# Nanobody variants against ADP-ribosyl-(dinitrogen reductase) hydrolase

The target is ADP-ribosyl-(dinitrogen reductase) hydrolase from Pseudomonadota.

Target sequence, possibly a single domain: MGIIISKQILEKLTDRHGVSEKEVHEAFDNRTGKLLFDLREQHATDPRTQWFIALTNHRRLLKVCFVPREGNVHIRTAYIASDEELRIYRAHGKPSDF

Starting nanobody, numbered sequentially: DVQLVESGGGLVQAGGSLRLSCAASGFTFSDYVMYWGRQAPGKGREWVSAITDDGALTAYAKSVKGRFTISRDNAKNTLYLQMNNLKPEDTALYYCARPKDEYGTHLYWGQGTQVTVSS

In silico complex, binder last:
């Protein structure tokens, strides 16, 4: 399984969100909770979009959104999780390390 | 062996209803997210709906939201799709699917059940 980040997405992550490609990989490596569907802003859209929150190696709580496709995960966005997103993820994702 | 067997398809008039079933075996059904997909003649595969392992959360394609309802009975190892207010464009072969891998980048598919909606 590969983690695919387009050039345009990577520029947005680094410039707008202050998130490095390395941190995205750390989030996948460190994930302890479930993958959730993106049900909020994209009502009745593609059910393949999924997200999770995980700690980076420097303990930043990173939300990662992706679409699984053709044997890979395609990153849509990643950023520091909001307090509301953390509450939702703790309740439904049930991570073991935060 | 993972097996998924769809049933409940058929010929129905526009505005009608059908309930599809997917009988699952060969794995612990209650551990998995499940999906419905469909493929119309001459078109690519379309995702229809998803449901979490415990049934608490569901997602729908825009084209079916409000008309279709996904559900599951974990005690019976069965996934359902209730289809109401059917339209000719809903005509397709309907498949249930289970992730092969944790991220769902590959899937097990059933053989499908045909739904044909006449005008």

All structures and changes in binding here come from computation, with nothing measured by experiment.

## E102W

Predicted affinity falls with E102W, in the binder's CDR3. Glu102 forms a salt bridge with target Arg31, whereas tryptophan only rests against that arginine. Losing the charge pair probably costs more than the ring contact returns, and the starting nanobody remains the parent sequence.

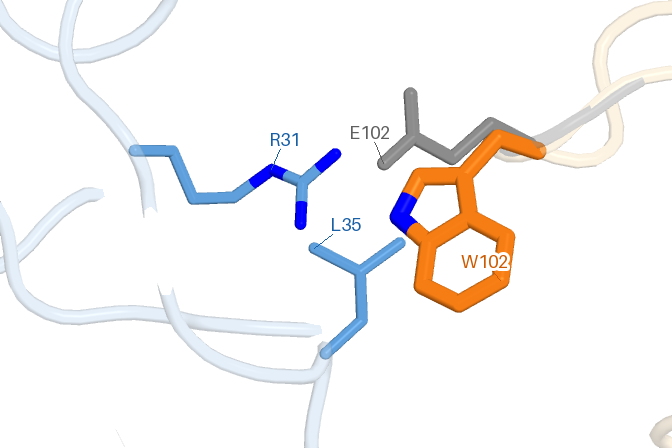
E102W beside target Arg31 and Leu35, with the old side chain gray, the new one orange and target residues blue. The close-ups each come from a single predicted structure, whose polar contacts are dashed; the discussion ignores those that don't recur across predictions.

## A50W/Y103V

The predicted effect of A50W/Y103V is strongly negative. In the parent sequence, Ala50 of CDR2 touches target Phe37. Tyr103 of CDR3 lies among target Met1, Phe28, Arg31, Leu35, Phe66 and Val73, and hydrogen-bonds to Arg31. The design has no reliable bound structure, so crowding at 50 and lost packing at 103 are both only possibilities.

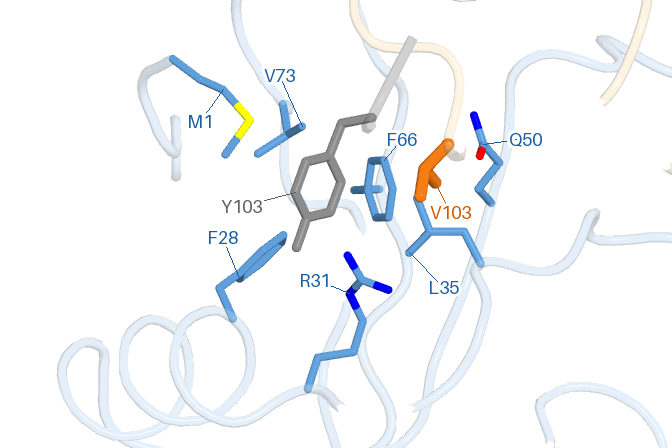
Y103V laid onto the parent's pose, among target Met1, Phe28, Arg31, Leu35, Gln50, Phe66 and Val73.

## T105W

With T105W in CDR3, predicted affinity falls. Thr105 fits against target Met1, Pro68, Gly71 and Asn72, and its backbone hydrogen-bonds to that of Gly71. Tryptophan may be too bulky for this close approach, though its placement is uncertain.

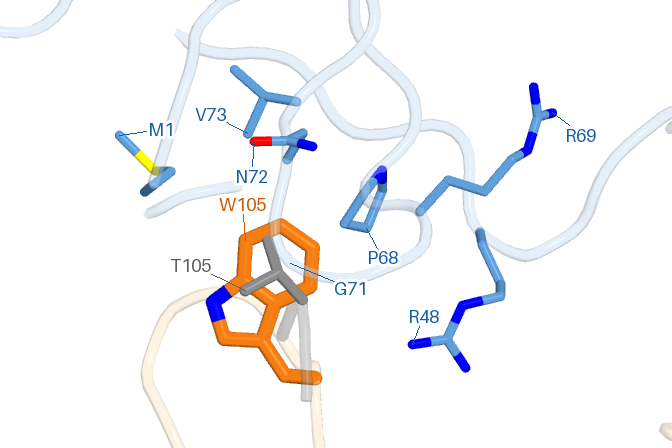
T105W with nearby target residues, including Met1, Pro68, Gly71 and Asn72.

## D53M/H106F

D53M/H106F leaves predicted affinity about level. Neither residue at CDR2 position 53 keeps contact with the target. In CDR3, His106 meets target Gly71 and phenylalanine also reaches Glu70, while binder Lys65 gains contact with target Glu41. These extra loop contacts bring no evident benefit.

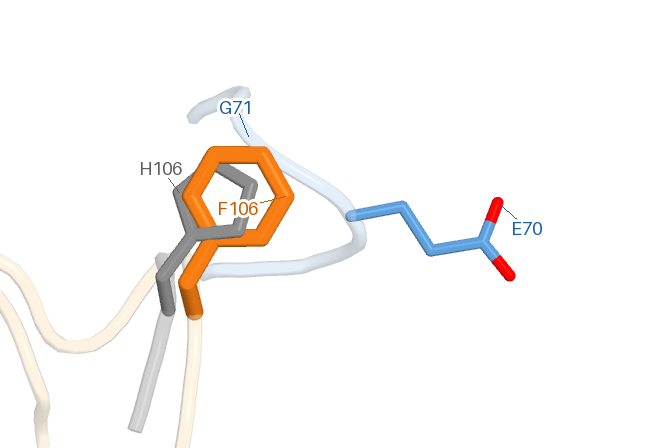
H106F next to target Glu70 and Gly71.

## Y103T/G104Y

Predicted affinity falls steeply for Y103T/G104Y. Threonine is probably too short for the largely hydrophobic patch that Tyr103 covers. Binder Gly104 only grazes target Pro68, but a tyrosine there could crowd or reshape CDR3. The modelled complex is uncertain, and the two effects cannot be separated.

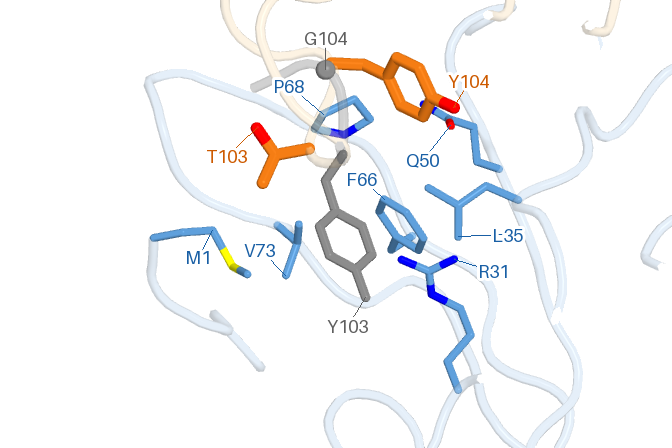
Y103T/G104Y with target residues including Arg31, Leu35, Phe66 and Pro68.

## T58W

The predicted effect of T58W, in CDR2, is roughly neutral. Threonine and tryptophan alike only brush target Leu39, which suggests that this position has room for bulk but little to gain from it.

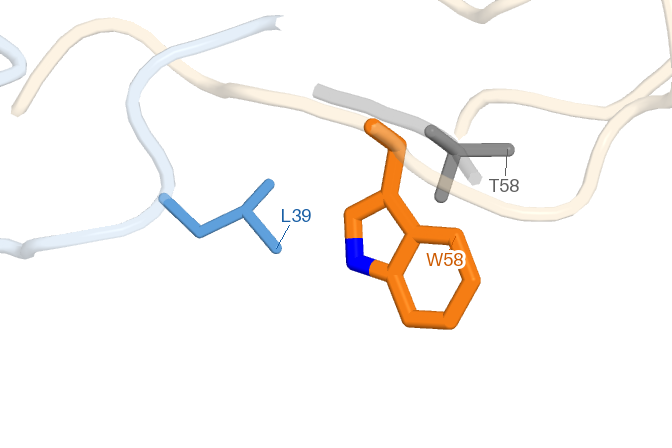
T58W near target Leu39.

## T52R

T52R, also in CDR2, makes little difference to predicted affinity. Thr52 rests on target Phe37, while arginine instead hydrogen-bonds to the backbone of target His92. One interaction may simply offset the other.

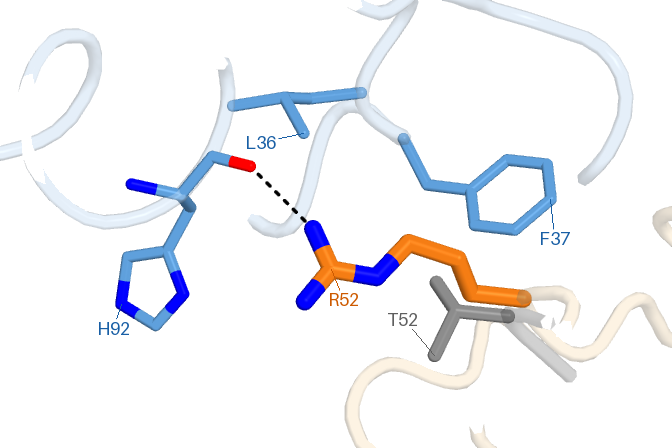
T52R with target Leu36, Phe37 and His92.

## D53K

Predicted affinity holds steady with D53K. Neither aspartate nor lysine has a lasting target contact, which probably explains why even a charge reversal is tolerated.

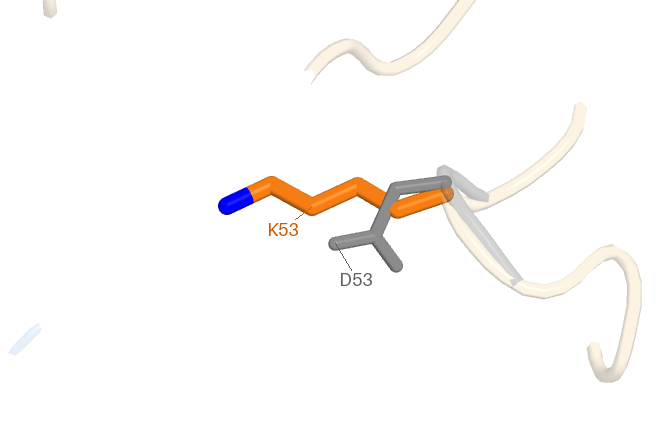
D53K, with the old binder laid onto the new pose and no target residue near enough to draw.

## E102N

E102N has a negative predicted effect. The salt bridge to target Arg31 disappears, and the shorter, neutral asparagine only skims Arg31 and Leu35. Since both a polar and an aromatic replacement lose ground, the negative charge appears to be what matters.

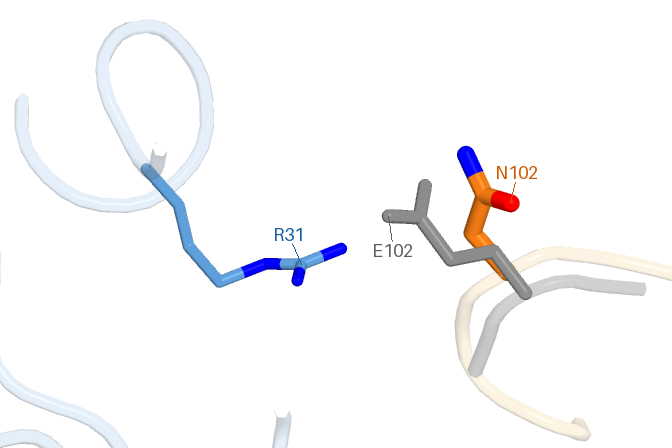
E102N beside target Arg31.

## T58W/G104L

When T58W is paired with G104L, predicted affinity falls. Binder Thr58 and Gly104 make only marginal contact with target Leu39 and Pro68, respectively, and the new design cannot be placed reliably. T58W alone is neutral, so suspicion rests on Leu104. The contacts do not explain the loss, but CDR3 may need glycine's small size or backbone freedom.

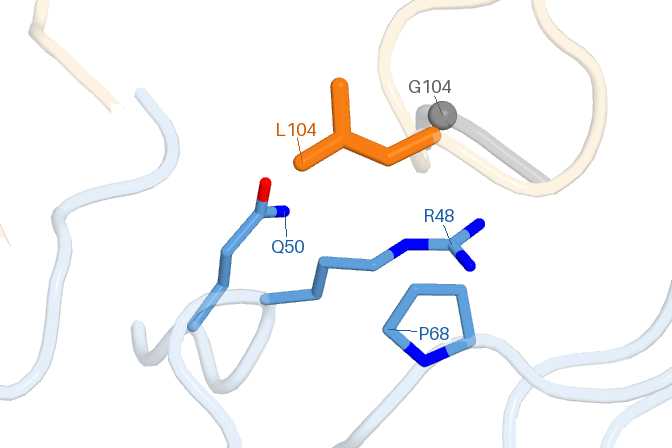
G104L with target Arg48, Gln50 and Pro68.

## A50D

A50D has a large negative predicted effect. Alanine's methyl group sits against the ring of target Phe37, and no dependable pose emerges with aspartate. A likely reason is the cost of stripping water from a carboxylate beside a nonpolar surface.

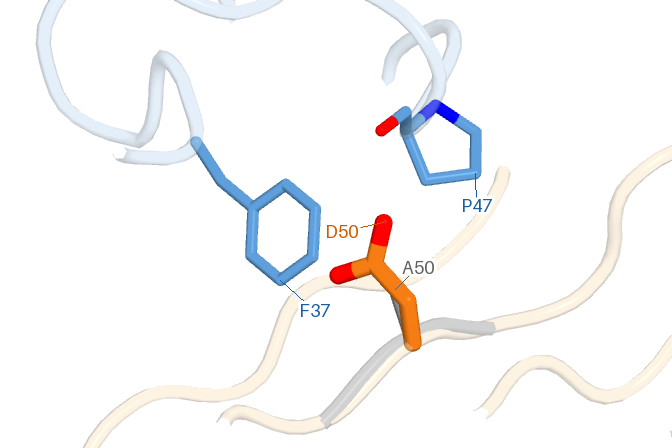
A50D laid onto the parent's pose, near target Phe37 and Pro47.

## Y103F/T105D

For Y103F/T105D, predicted affinity falls sharply. Phenylalanine keeps the ring but lacks the hydroxyl, the likely hydrogen-bond partner of target Arg31. Aspartate adds a charge where Thr105 fits against the target loop around Gly71. Either replacement could be responsible, and the binding geometry is unresolved.

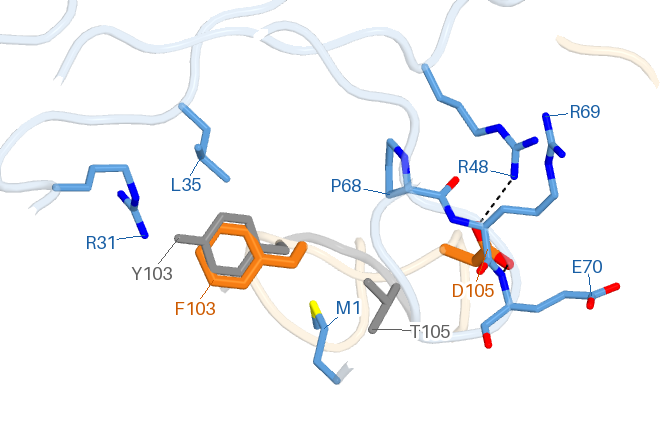
Y103F/T105D with target residues including Met1, Arg31, Pro68 and Glu70.

## L57D/T58K

For L57D/T58K in CDR2, predicted affinity rises sharply. Asp57 lies against target Leu39 as leucine does, and Lys58, like threonine, hardly reaches it, so the contacts leave the gain unexplained. Charged side chains might suit this target loop, which also carries Arg40 and Glu41, but neither replacement can be credited alone. This design becomes the parent sequence.

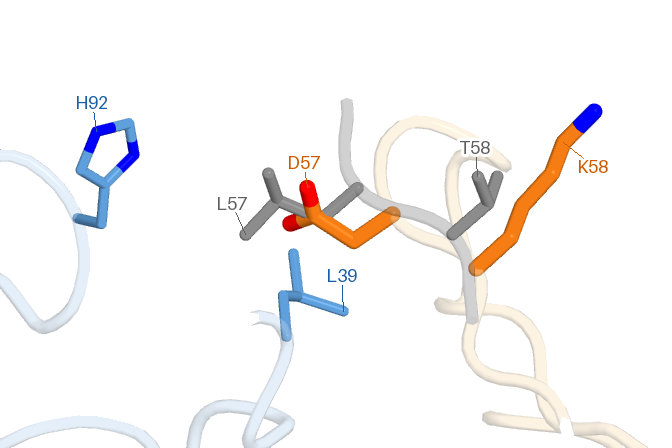
L57D/T58K with target Leu39 and His92.

## A50I/G104E

Adding A50I/G104E has a strongly negative predicted effect. Isoleucine brings branched bulk to the spot where Ala50 meets target Phe37. Glutamate replaces a glycine that lightly touches target Arg48 and Pro68. With no trustworthy pose, crowding at either site or strain in CDR3 remains conjecture.

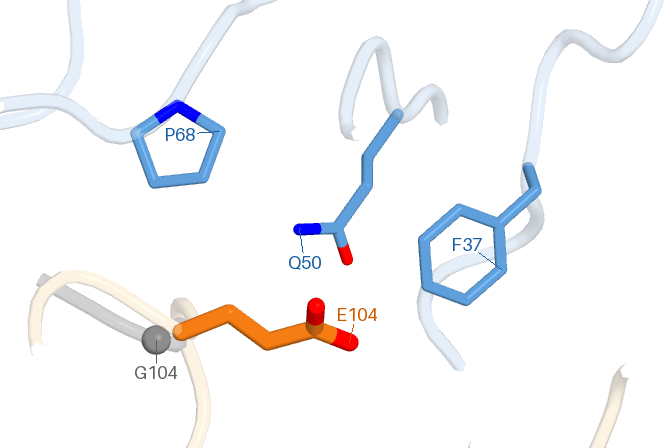
G104E with target Phe37, Gln50 and Pro68.

## Y103V

Predicted affinity falls a long way with Y103V alone. The design's pose is uncertain, but valine cannot make tyrosine's side-chain hydrogen bond and is unlikely to span target Phe28, Leu35, Phe66 and Val73. Hydrophobic character by itself seems insufficient. This replacement could also account for the A50W/Y103V result, leaving the effect of Trp50 unknown.

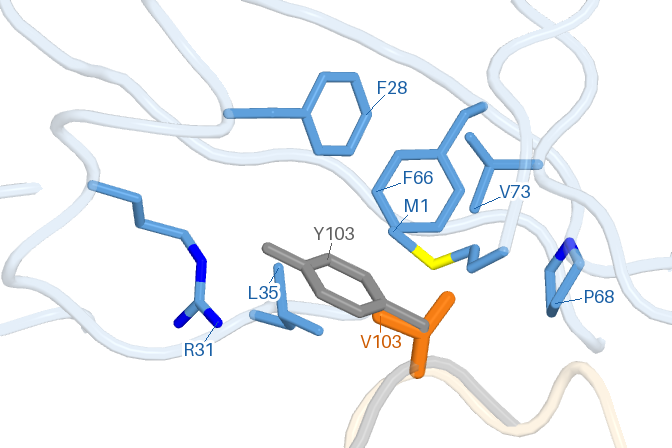
Y103V among target Met1, Phe28, Arg31, Leu35, Phe66, Pro68 and Val73.

## A59W

The predicted effect of A59W, in CDR2, is positive. Alanine reaches only target Pro47, whereas tryptophan covers Leu39, Ala44 and Pro47 and hydrogen-bonds to the Ala44 backbone. A broad ring with a hydrogen-bond donor plausibly suits this loop's nonpolar side chains and accessible backbone.

Neighboring contacts shift too. Binder Tyr35 trades target Phe37 for Pro47, while binder Thr52 and Lys65 pick up target Leu39 and Glu41, respectively. Binder Trp47 loses target Asp46, and binder Ala50 loses Phe37. A59W joins L57D/T58K in the parent sequence.

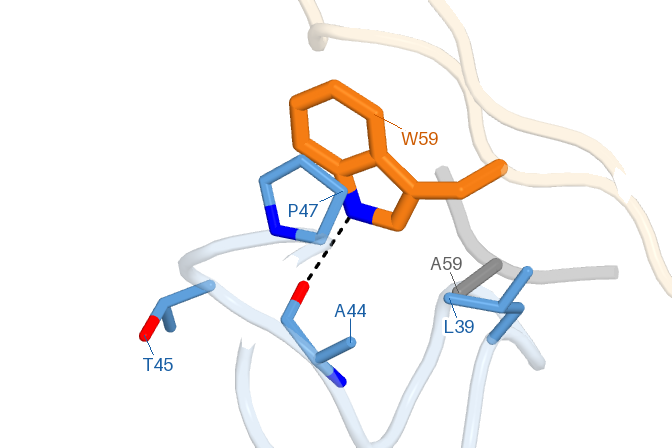
A59W with target Leu39, Ala44, Thr45 and Pro47.

## W59F/Y103Q

With W59F/Y103Q, predicted affinity falls heavily. Phenylalanine lacks the ring NH that Trp59 can offer target Ala44, and glutamine removes the aromatic surface that Tyr103 presents to target Phe28, Leu35 and Phe66. No reliable complex emerges. The loss fits the other results at 103, but the share due to Phe59 is unknown.

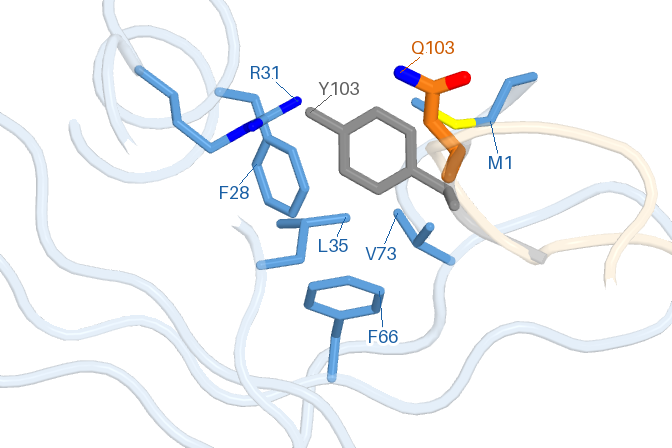
Y103Q laid onto the parent's pose, among target Met1, Phe28, Arg31, Leu35, Phe66 and Val73.

## L57D/T58K/A59W

The best design overall carries L57D/T58K/A59W, with predicted affinity far above that of the start and a confidently modelled interface.

Final sequence: DVQLVESGGGLVQAGGSLRLSCAASGFTFSDYVMYWGRQAPGKGREWVSAITDDGADKWYAKSVKGRFTISRDNAKNTLYLQMNNLKPEDTALYYCARPKDEYGTHLYWGQGTQVTVSS

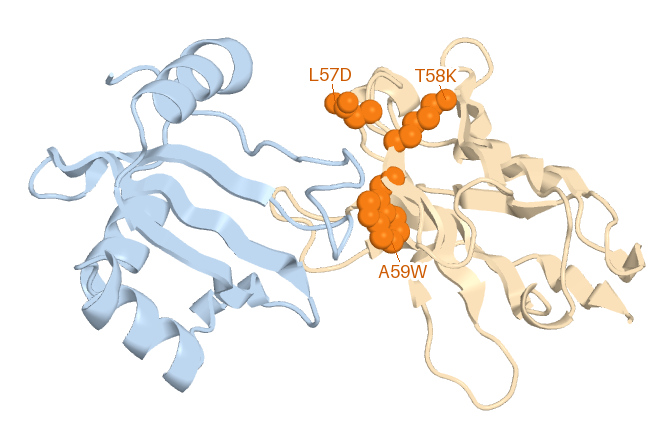
The whole final complex, with the target pale blue, the binder pale orange and the L57D/T58K/A59W side chains as orange spheres.

## What the predictions favor

In CDR3, the predictions favor tyrosine at 103, covering target Met1, Phe28, Leu35, Phe66 and Val73, with hydrogen bonds to Arg31 and, through its backbone, Gln50. Around it, they prefer an acidic Glu102 to pair with target Arg31, glycine at 104, and a compact Thr105 against the backbone of target Gly71.

In CDR2, they favor the Asp57/Lys58 pair and a large, hydrogen-bonding Trp59 against the target loop from Leu39 to Pro47. The small, nonpolar Ala50, which ends up beside target Leu39, is best retained. Support comes from binder Val33 on target Phe37, binder Tyr35 and Trp47 on target Pro47 and Arg48, and a salt bridge from binder Lys65 to target Glu41, although these positions are never varied.

The replacements tried at binder positions 52, 53 and 106 make little predicted difference. The changes to avoid are removing the ring at 103, neutralizing 102, putting an acid at 50 and adding bulk at 105 or, probably, 104.